# An antibody Fv against an actinomycete acyl carrier protein

Target, an acyl carrier protein from Actinomycetes: MEAQVRTILREHSGLGNAVRAIGIHDSLWLMGMTSAASVEVMLALESTFGFEFPDSELRHATFASIFSIVRSVRDLTGSVAR

Starting Fv: VH: QVQLKQSDAELVKPGASVKISCKASGYSLSPYYIHWVKQKPEQGLDWIGYIYQSNGETKYNEKFKDKVTLTADKSSSTASMHLNSLTSEDSAVYFCKRRFDLRLYWGQGTTLTVSS VL: DILMTQSHKFMSTSVGDRVSITCKASQDYDGLRAWYQQKPGRSPKVLIYSFLPDYTGVPDRFTGSGSGTDFTLTISNVQSEDLTDYFCQQASPKSITFGVGTKLELK

This is the structural model for those sequences.
């Protein structure tokens, strides 16, 4: 999952190859990901993992790091997959 | 392209139950949430809850937890809201809504009138 | 629970004016912020949705702003079709709540 998330961020976050060096807890916002880019990341995550983010997860914290994205996607797809 | 079509207006007596339906058309293959919202005359909007159509997972506003049951039928692309033990406080317009891609879609609304 | 307060139930304006409708959250939160337009007898229509304002296809005269607890919908160059009701919304893990609305009227 982390590898797929890193690929999505490389392609959609505006951060490009810098994603390789970003630690899983590093702030994507402080690295320069914009609100517009986060929408592209959101759509790519939904398409790749086959789910929809609930309105309650559309928060700054959800997209703040690789770790927070992976945790949110895992929780939403693990609960849905049942 | 995406449309949500709700069932017709209902006139019911206090104490009865009612089902309001919301049929999605112009679909996607991806799972989606259907949210339900209540609007009383001259009042704002109250969020009732949602259902995730793929697995039937629900979340309710605590205010409506004992009043409302949400269901979904994947084969017909229809979500339903069941209201029990109706009183005049339940008289309102009820909307379903969903997100598809970057757009929000609302049903046309279903007017429920609870009158003795 | 996060209460959304729209301090003005009614606001008067003229066609061509710039108007700002305000909404205040009862506490700071990290979550969705939205503005809706609703015409009489119609369903709400989203104008601003915090992750989607650039992608909604809404006329450029509608802009959203604000931080912390204060949120503003600004309508530049008001048109006659804009003279209707506007609602703010929050969504957070705890709750989803709406403001009571502001009716924009002709002066």
């Amino acid at each position: 999952m982390e590898a797929q998330v890193r690929t999505i961020l490389r392609e959609h976050s505006g951060l490009g190859n810098a994603v390789r060096a970003i630690g899983i807890h590093d702030s994507l916002w402080l690295m320069g990901m914009t609100s517009a880019a986060s929408v592209e990341v959101m759509l790519a995550l939904e398409s790749t993992f086959g789910f929809e983010f609930p309105d309650s997860e559309l928060r700054h914290a959800t997209f703040a790091s690789i770790f927070s994205i992976v945790r949110s996607v895992r929780d939403l797809t693990g609960s849905v997959a049942r | 392209q995406v449309q949500l079509k709700q069932s017709d207006a209902e006139l019911v007596k206090p104490g009865a139950s009612v089902k309001i339906s919301c049929k999605a058309s112009g679909y996607s293959l991806s799972p989606y949430y259907i949210h339900w919202v209540k609007q009383k005359p001259e009042q704002g909007l109250d969020w009732i809850g949602y259902i995730y159509q793929s697995n039937g997972e629900t979340k309710y506003n605590e205010k409506f937890k004992d009043k409302v049951t949400l269901t979904a039928d994947k084969s017909s692309s229809t979500a339903s809201m069941h209201l029990n033990s109706l009183t005049s406080e339940d008289s309102a317009v009820y909307f379903c809504k969903r997100r598809f891609d970057l757009r929000l879609y609302w049903g046309q609304g279903t007017t429920l009138t609870v009158s003795s | 629970d996060i209460l959304m307060t729209q301090s003005h139930k009614f606001m008067s304006t003229s066609v061509g004016d710039r108007v700002s409708i305000t909404c205040k959250a009862s506490q700071d939160y990290d979550g969705l912020r939205a503005w809706y337009q609703q015409k009489p007898g119609r369903s709400p229509k989203v104008l601003i949705y915090s992750f989607l304002p650039d992608y909604t296809g809404v006329p450029d005269r509608f802009t959203g702003s604000g931080s912390g607890t204060d949120f503003t919908l600004t309508i530049s160059n008001v048109q006659s079709e804009d003279l209707t009701d506007y609602f703010c919304q929050q969504a957070s893990p705890k709750s989803i709540t709406f403001g009571v609305g502001t009716k924009l009227e002709l002066k």

Binder residues carry H: (heavy) or L: (light) and are numbered sequentially along each chain, while target residues have no prefix. All structures were computer models, and every effect on binding was predicted from them rather than measured.

The site combined hydrophobic residues (Val39, Met42, Leu43, Leu58, Phe63) with acidic ones (Glu40, Glu46, Glu52, Asp55) and a loop running from Gly50 to Pro54. Each step modified the current lead, initially the starting Fv.

## Around Asp55 and the target's loops

The predicted affinity of the L:p.Gln89Ile variant came out behind that of the starting Fv, which was kept. L:Gln89 had grazed Asp55, whereas isoleucine found no steady partner. Asp55 also lost its salt bridge to H:Lys97 and its hydrogen bond to L:Tyr49, suggesting that glutamine helped organize a polar pocket for the carboxylate.

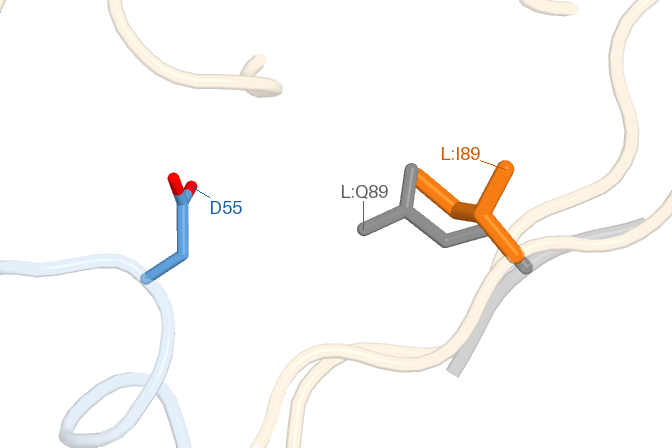
L:p.Gln89Ile beside Asp55, with the old side chain gray, the new one orange and the target blue. In every panel, a dashed line is a polar contact in that particular model; the description keeps to bonds found in a majority of the models.

The H:p.Tyr33Lys/H:p.Ser54Tyr/L:p.Tyr49Asp/L:p.Asp54Asn variant was predicted to bind far worse and was dropped. It could not be placed reliably on the target. H:Tyr33 had rested against Glu52 and Pro54, and L:Tyr49 against Leu58. Losing those rings, or bringing an acid near Asp55, may have contributed.

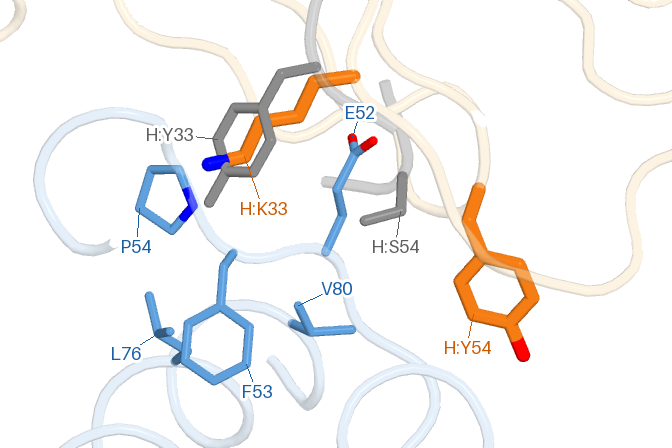
H:p.Tyr33Lys/H:p.Ser54Tyr with Glu52, Pro54 and Val80.

With H:p.Tyr52His/L:p.Asp30Gly, modelled binding appeared greatly diminished, so the starting Fv stayed. H:Tyr52 had hydrogen-bonded to the backbone of Glu52, and L:Asp30 to that of His60 and Ala61. Smaller residues might not reach these partners, but the pose was too uncertain to tell.

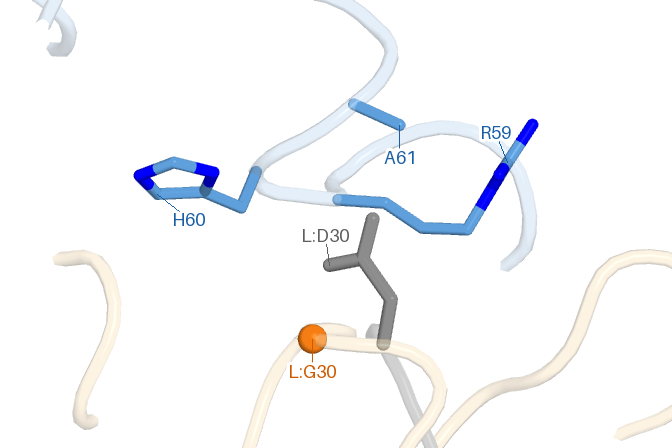
L:p.Asp30Gly with Arg59, His60 and Ala61.

## CDR-H3 beside Leu43

Carrying H:p.Asp101Arg, the Fv was predicted to bind better and became the current lead. Both side chains only brushed Leu43, although the H:Tyr33 backbone gained a hydrogen bond to Glu52. Exchanging negative charge for positive plausibly suited this acidic surface, even without a direct salt bridge.

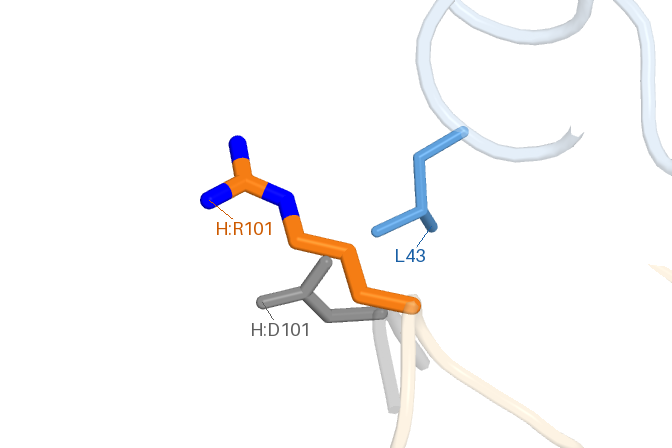
H:p.Asp101Arg beside Leu43.

As for H:p.Arg101Val, computed binding went down, and arginine was retained. Valine sat more closely against Leu43, while H:Pro31 left Gly50. The added hydrophobic contact apparently did not make up for the lost charge or the shift elsewhere.

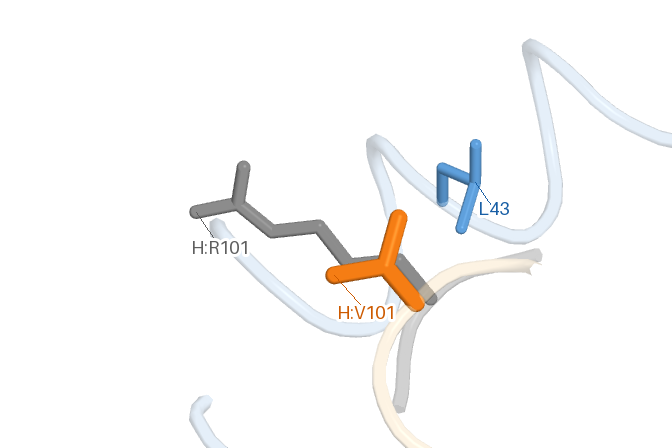
H:p.Arg101Val beside Leu43.

## Around Glu52 and Leu58

Set against the current lead, the predicted affinity of H:p.Tyr32Gly/H:p.Tyr33Leu/H:p.Leu102Ile/L:p.Tyr49Trp came out about even, and the set was not adopted. H:Leu33 preserved the tyrosine's contacts with Glu52 and Pro54. L:Trp49 kept Leu58 but lost the Asp55 hydrogen bond, and H:Ile102 kept Leu43 but lost Val39. Gains elsewhere, including a salt bridge from H:Arg98 to Glu52, may have compensated.

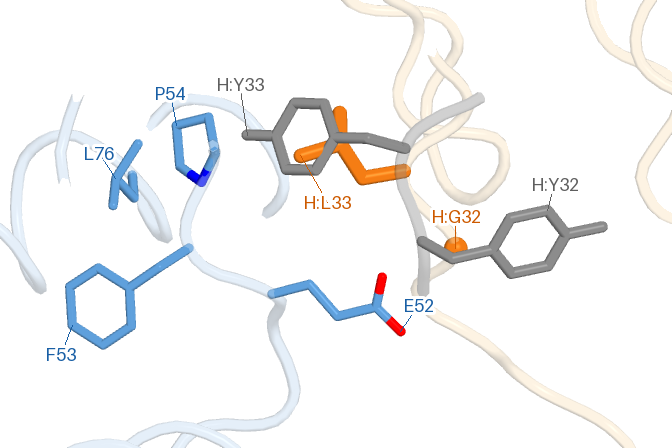
H:p.Tyr33Leu/H:p.Tyr32Gly with Glu52, Phe53 and Pro54.

The H:p.Tyr32His/L:p.Leu52Ile variant was expected to bind better and took over as the current lead. Before and after, these positions only skimmed Glu52 and Val39, respectively. However, L:Phe51 now reached Ser38 and Met42, and L:Tyr49 settled against Asp55, while L:Asp30 lost contacts with Arg59 and His60. The benefit seemed indirect and could not be assigned to either substitution.

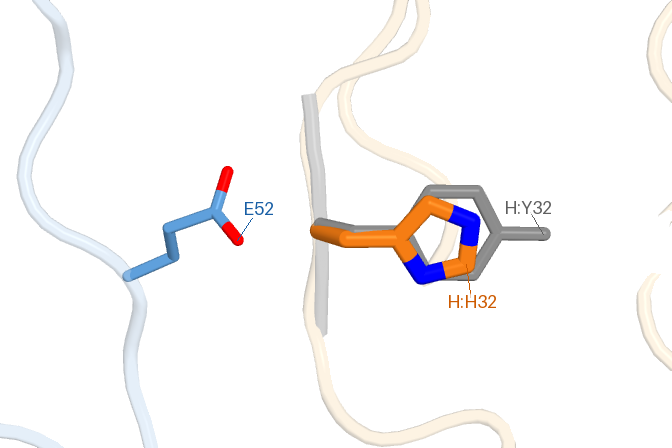
H:p.Tyr32His beside Glu52.

In the presence of H:p.Ser54Lys/H:p.Leu102Phe/L:p.Leu32Ala/L:p.Ser92Asn, predicted binding appeared essentially unaffected, and the current lead stood. H:Lys54 added a hydrogen bond to the Gly50 backbone, but H:Phe102 met Val39 and Leu43 more loosely than leucine had, perhaps cancelling the gain. L:Ala32 still lay against Asp55, and L:Asn92 remained marginal at Ser56.

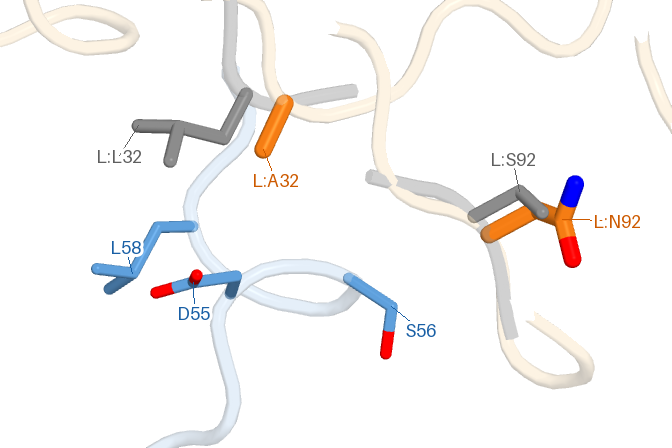
L:p.Leu32Ala/L:p.Ser92Asn with Asp55, Ser56 and Leu58.

For H:p.His32Asn/L:p.Tyr49Asn/L:p.Phe51Met/L:p.Ile96Gln, computed binding fell sharply, and the set was discarded. L:Asn49 gave up Asp55 and Leu58, while L:Met51 held Leu58 and Phe63 but lost Ser38, Val39 and Met42. H:Tyr33 and H:Tyr52 also lost their hydrogen bonds to Glu52. Removing the light-chain rings was a likely cause, though this step did not isolate it.

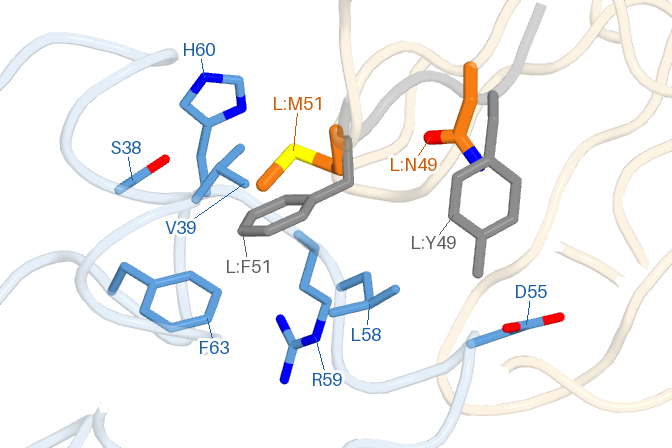
L:p.Phe51Met/L:p.Tyr49Asn with Ser38, Val39, Asp55, Leu58 and Phe63.

## CDR-H3 along Glu40 and Glu46

The modelled affinity of H:p.Leu29Ser/H:p.Leu102Arg/L:p.Arg33Tyr/L:p.Ser95Leu came out ahead, making it the current lead. H:Arg102 traded leucine's packing against Val39 and Leu43 for a salt bridge with Glu40. Meanwhile L:Ile52 closed onto Val39, and L:Pro53 onto Ser35. The other substituted positions had no lasting target contact before or after.

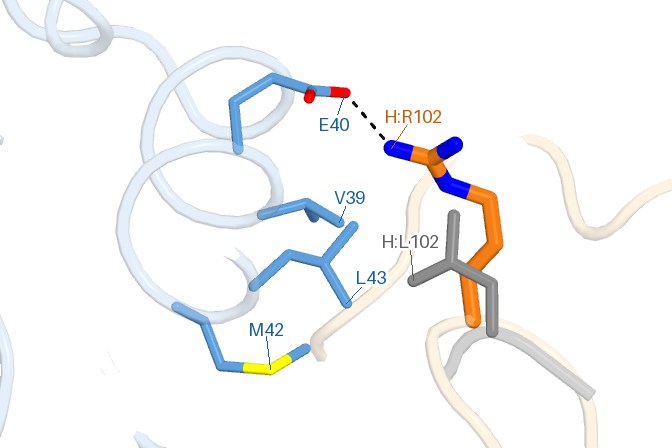
H:p.Leu102Arg with Val39, Glu40 and Leu43.

The H:p.Tyr33Val/H:p.Arg99Tyr/L:p.Leu32Phe/L:p.Pro93Thr variant was predicted to bind far worse and was set aside. No dependable pose emerged. H:Arg99 had paired with Glu46, hydrogen-bonded to the Phe53 backbone and lain against Met42 and Glu52. Tyrosine cannot supply that charge, but the other substitutions also altered contacting residues and may have shared responsibility.

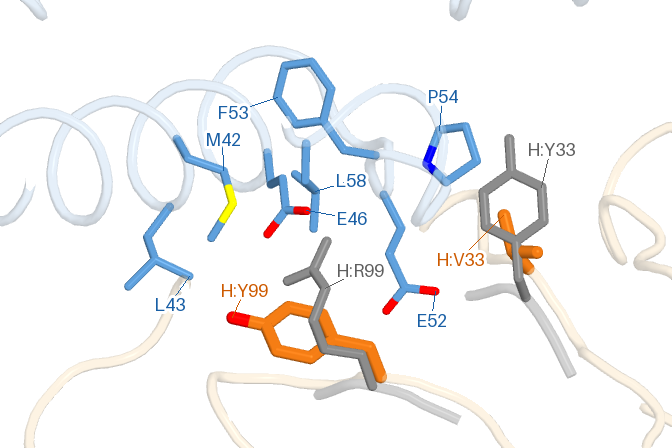
H:p.Arg99Tyr/H:p.Tyr33Val with Met42, Glu46, Glu52, Phe53 and Pro54.

With the reversion H:p.Arg102Leu, modelled binding appeared about unchanged, and arginine stayed. Leucine surrendered the Glu40 salt bridge and regained Val39 and Leu43, as L:Ile52 withdrew from Val39. The earlier improvement therefore probably owed something to the accompanying substitutions, even though the salt bridge had been its most visible feature.

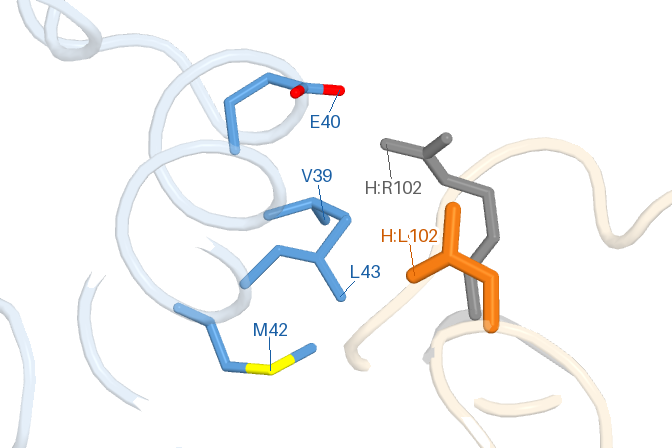
H:p.Arg102Leu with Val39, Glu40 and Leu43.

## CDR-L2 between Met42 and Phe63

Carrying H:p.Tyr52Arg/H:p.Arg101Leu/L:p.Phe51Met/L:p.Ser92Val, the Fv was predicted to bind far worse than the current lead, which was kept. L:Met51 again missed Ser38, Val39 and Met42. H:Arg52 bonded to the backbone of Leu76 instead of Glu52, and H:Leu101 maintained contact with Leu43 but lacked the charge. Any of these could have mattered.

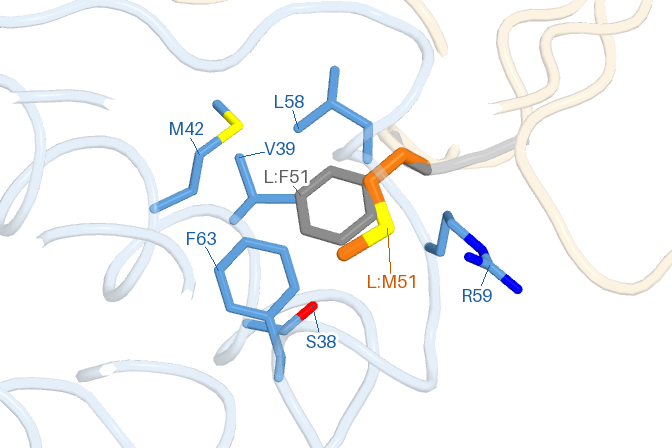
L:p.Phe51Met with Ser38, Val39, Met42, Leu58 and Phe63.

With H:p.Tyr33Arg/H:p.Arg101Gly/H:p.Arg102Tyr/L:p.Phe51Leu, computed binding went down, and nothing was carried forward. H:Arg33 gained a salt bridge to Glu52, but H:Tyr102 exchanged Glu40 for Val39, and H:Gly101 loosened from Leu43. L:Leu51, like methionine, covered only the Leu58 and Phe63 side of its patch. The losses apparently outweighed the new charge pair.

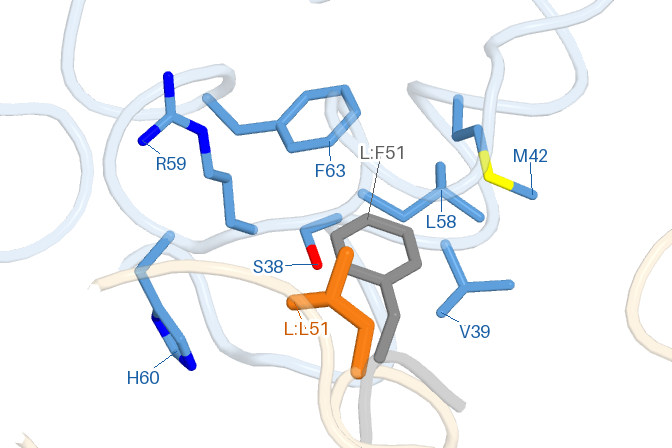
L:p.Phe51Leu with Ser38, Val39, Met42, Leu58 and Phe63.

The predicted affinity of L:p.Phe51Pro came out behind, so phenylalanine remained. Proline held only Val39, and neighboring L:Tyr49 lost its packing against Asp55 and Leu58. This single substitution supported the idea that a broad ring was needed to span the patch, although proline might also have distorted the loop.

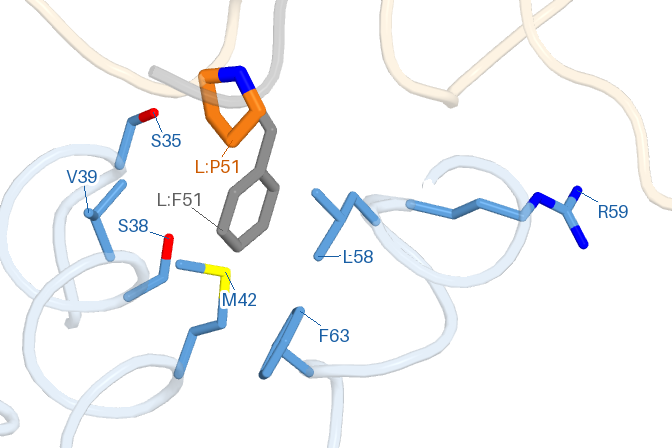
L:p.Phe51Pro with Ser38, Val39, Met42, Leu58 and Phe63.

## The whole interface

The best design, predicted to bind far better than the start and with a confidently modelled interface, carried H:p.Leu29Ser/H:p.Tyr32His/H:p.Asp101Arg/H:p.Leu102Arg/L:p.Arg33Tyr/L:p.Leu52Ile/L:p.Ser95Leu.

Final Fv: VH: QVQLKQSDAELVKPGASVKISCKASGYSSSPHYIHWVKQKPEQGLDWIGYIYQSNGETKYNEKFKDKVTLTADKSSSTASMHLNSLTSEDSAVYFCKRRFRRRLYWGQGTTLTVSS VL: DILMTQSHKFMSTSVGDRVSITCKASQDYDGLYAWYQQKPGRSPKVLIYSFIPDYTGVPDRFTGSGSGTDFTLTISNVQSEDLTDYFCQQASPKLITFGVGTKLELK

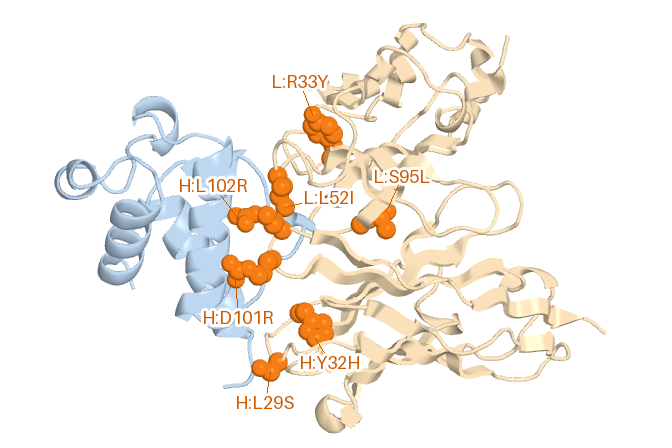
The final complex, with the target pale blue, the binder pale orange and side chains that differ from the start as orange spheres.

On the light chain, the predictions favored aromatic rings: L:Phe51 spanning the patch from Val39 and Met42 to Leu58 and Phe63, and L:Tyr49 against Asp55 and Leu58, where tryptophan was tolerated in one combination. In CDR-H3 they favored positive charge, with H:Lys97 at Asp55, H:Arg99 at Glu46, and H:Arg101 preferred over aspartate or valine. H:102 accepted either arginine for Glu40 or leucine for Val39 and Leu43. H:Tyr33 and H:Tyr52 held the Glu52 loop through packing and hydrogen bonds.

The changes to avoid were nonaromatic residues at L:49 or L:51, loss of the arginines at H:99 or H:101, replacement of H:Tyr52, and isoleucine in place of polar L:Gln89. Single substitutions backed the warnings at L:51, L:89 and H:101, while the others rested on combined changes and were less certain.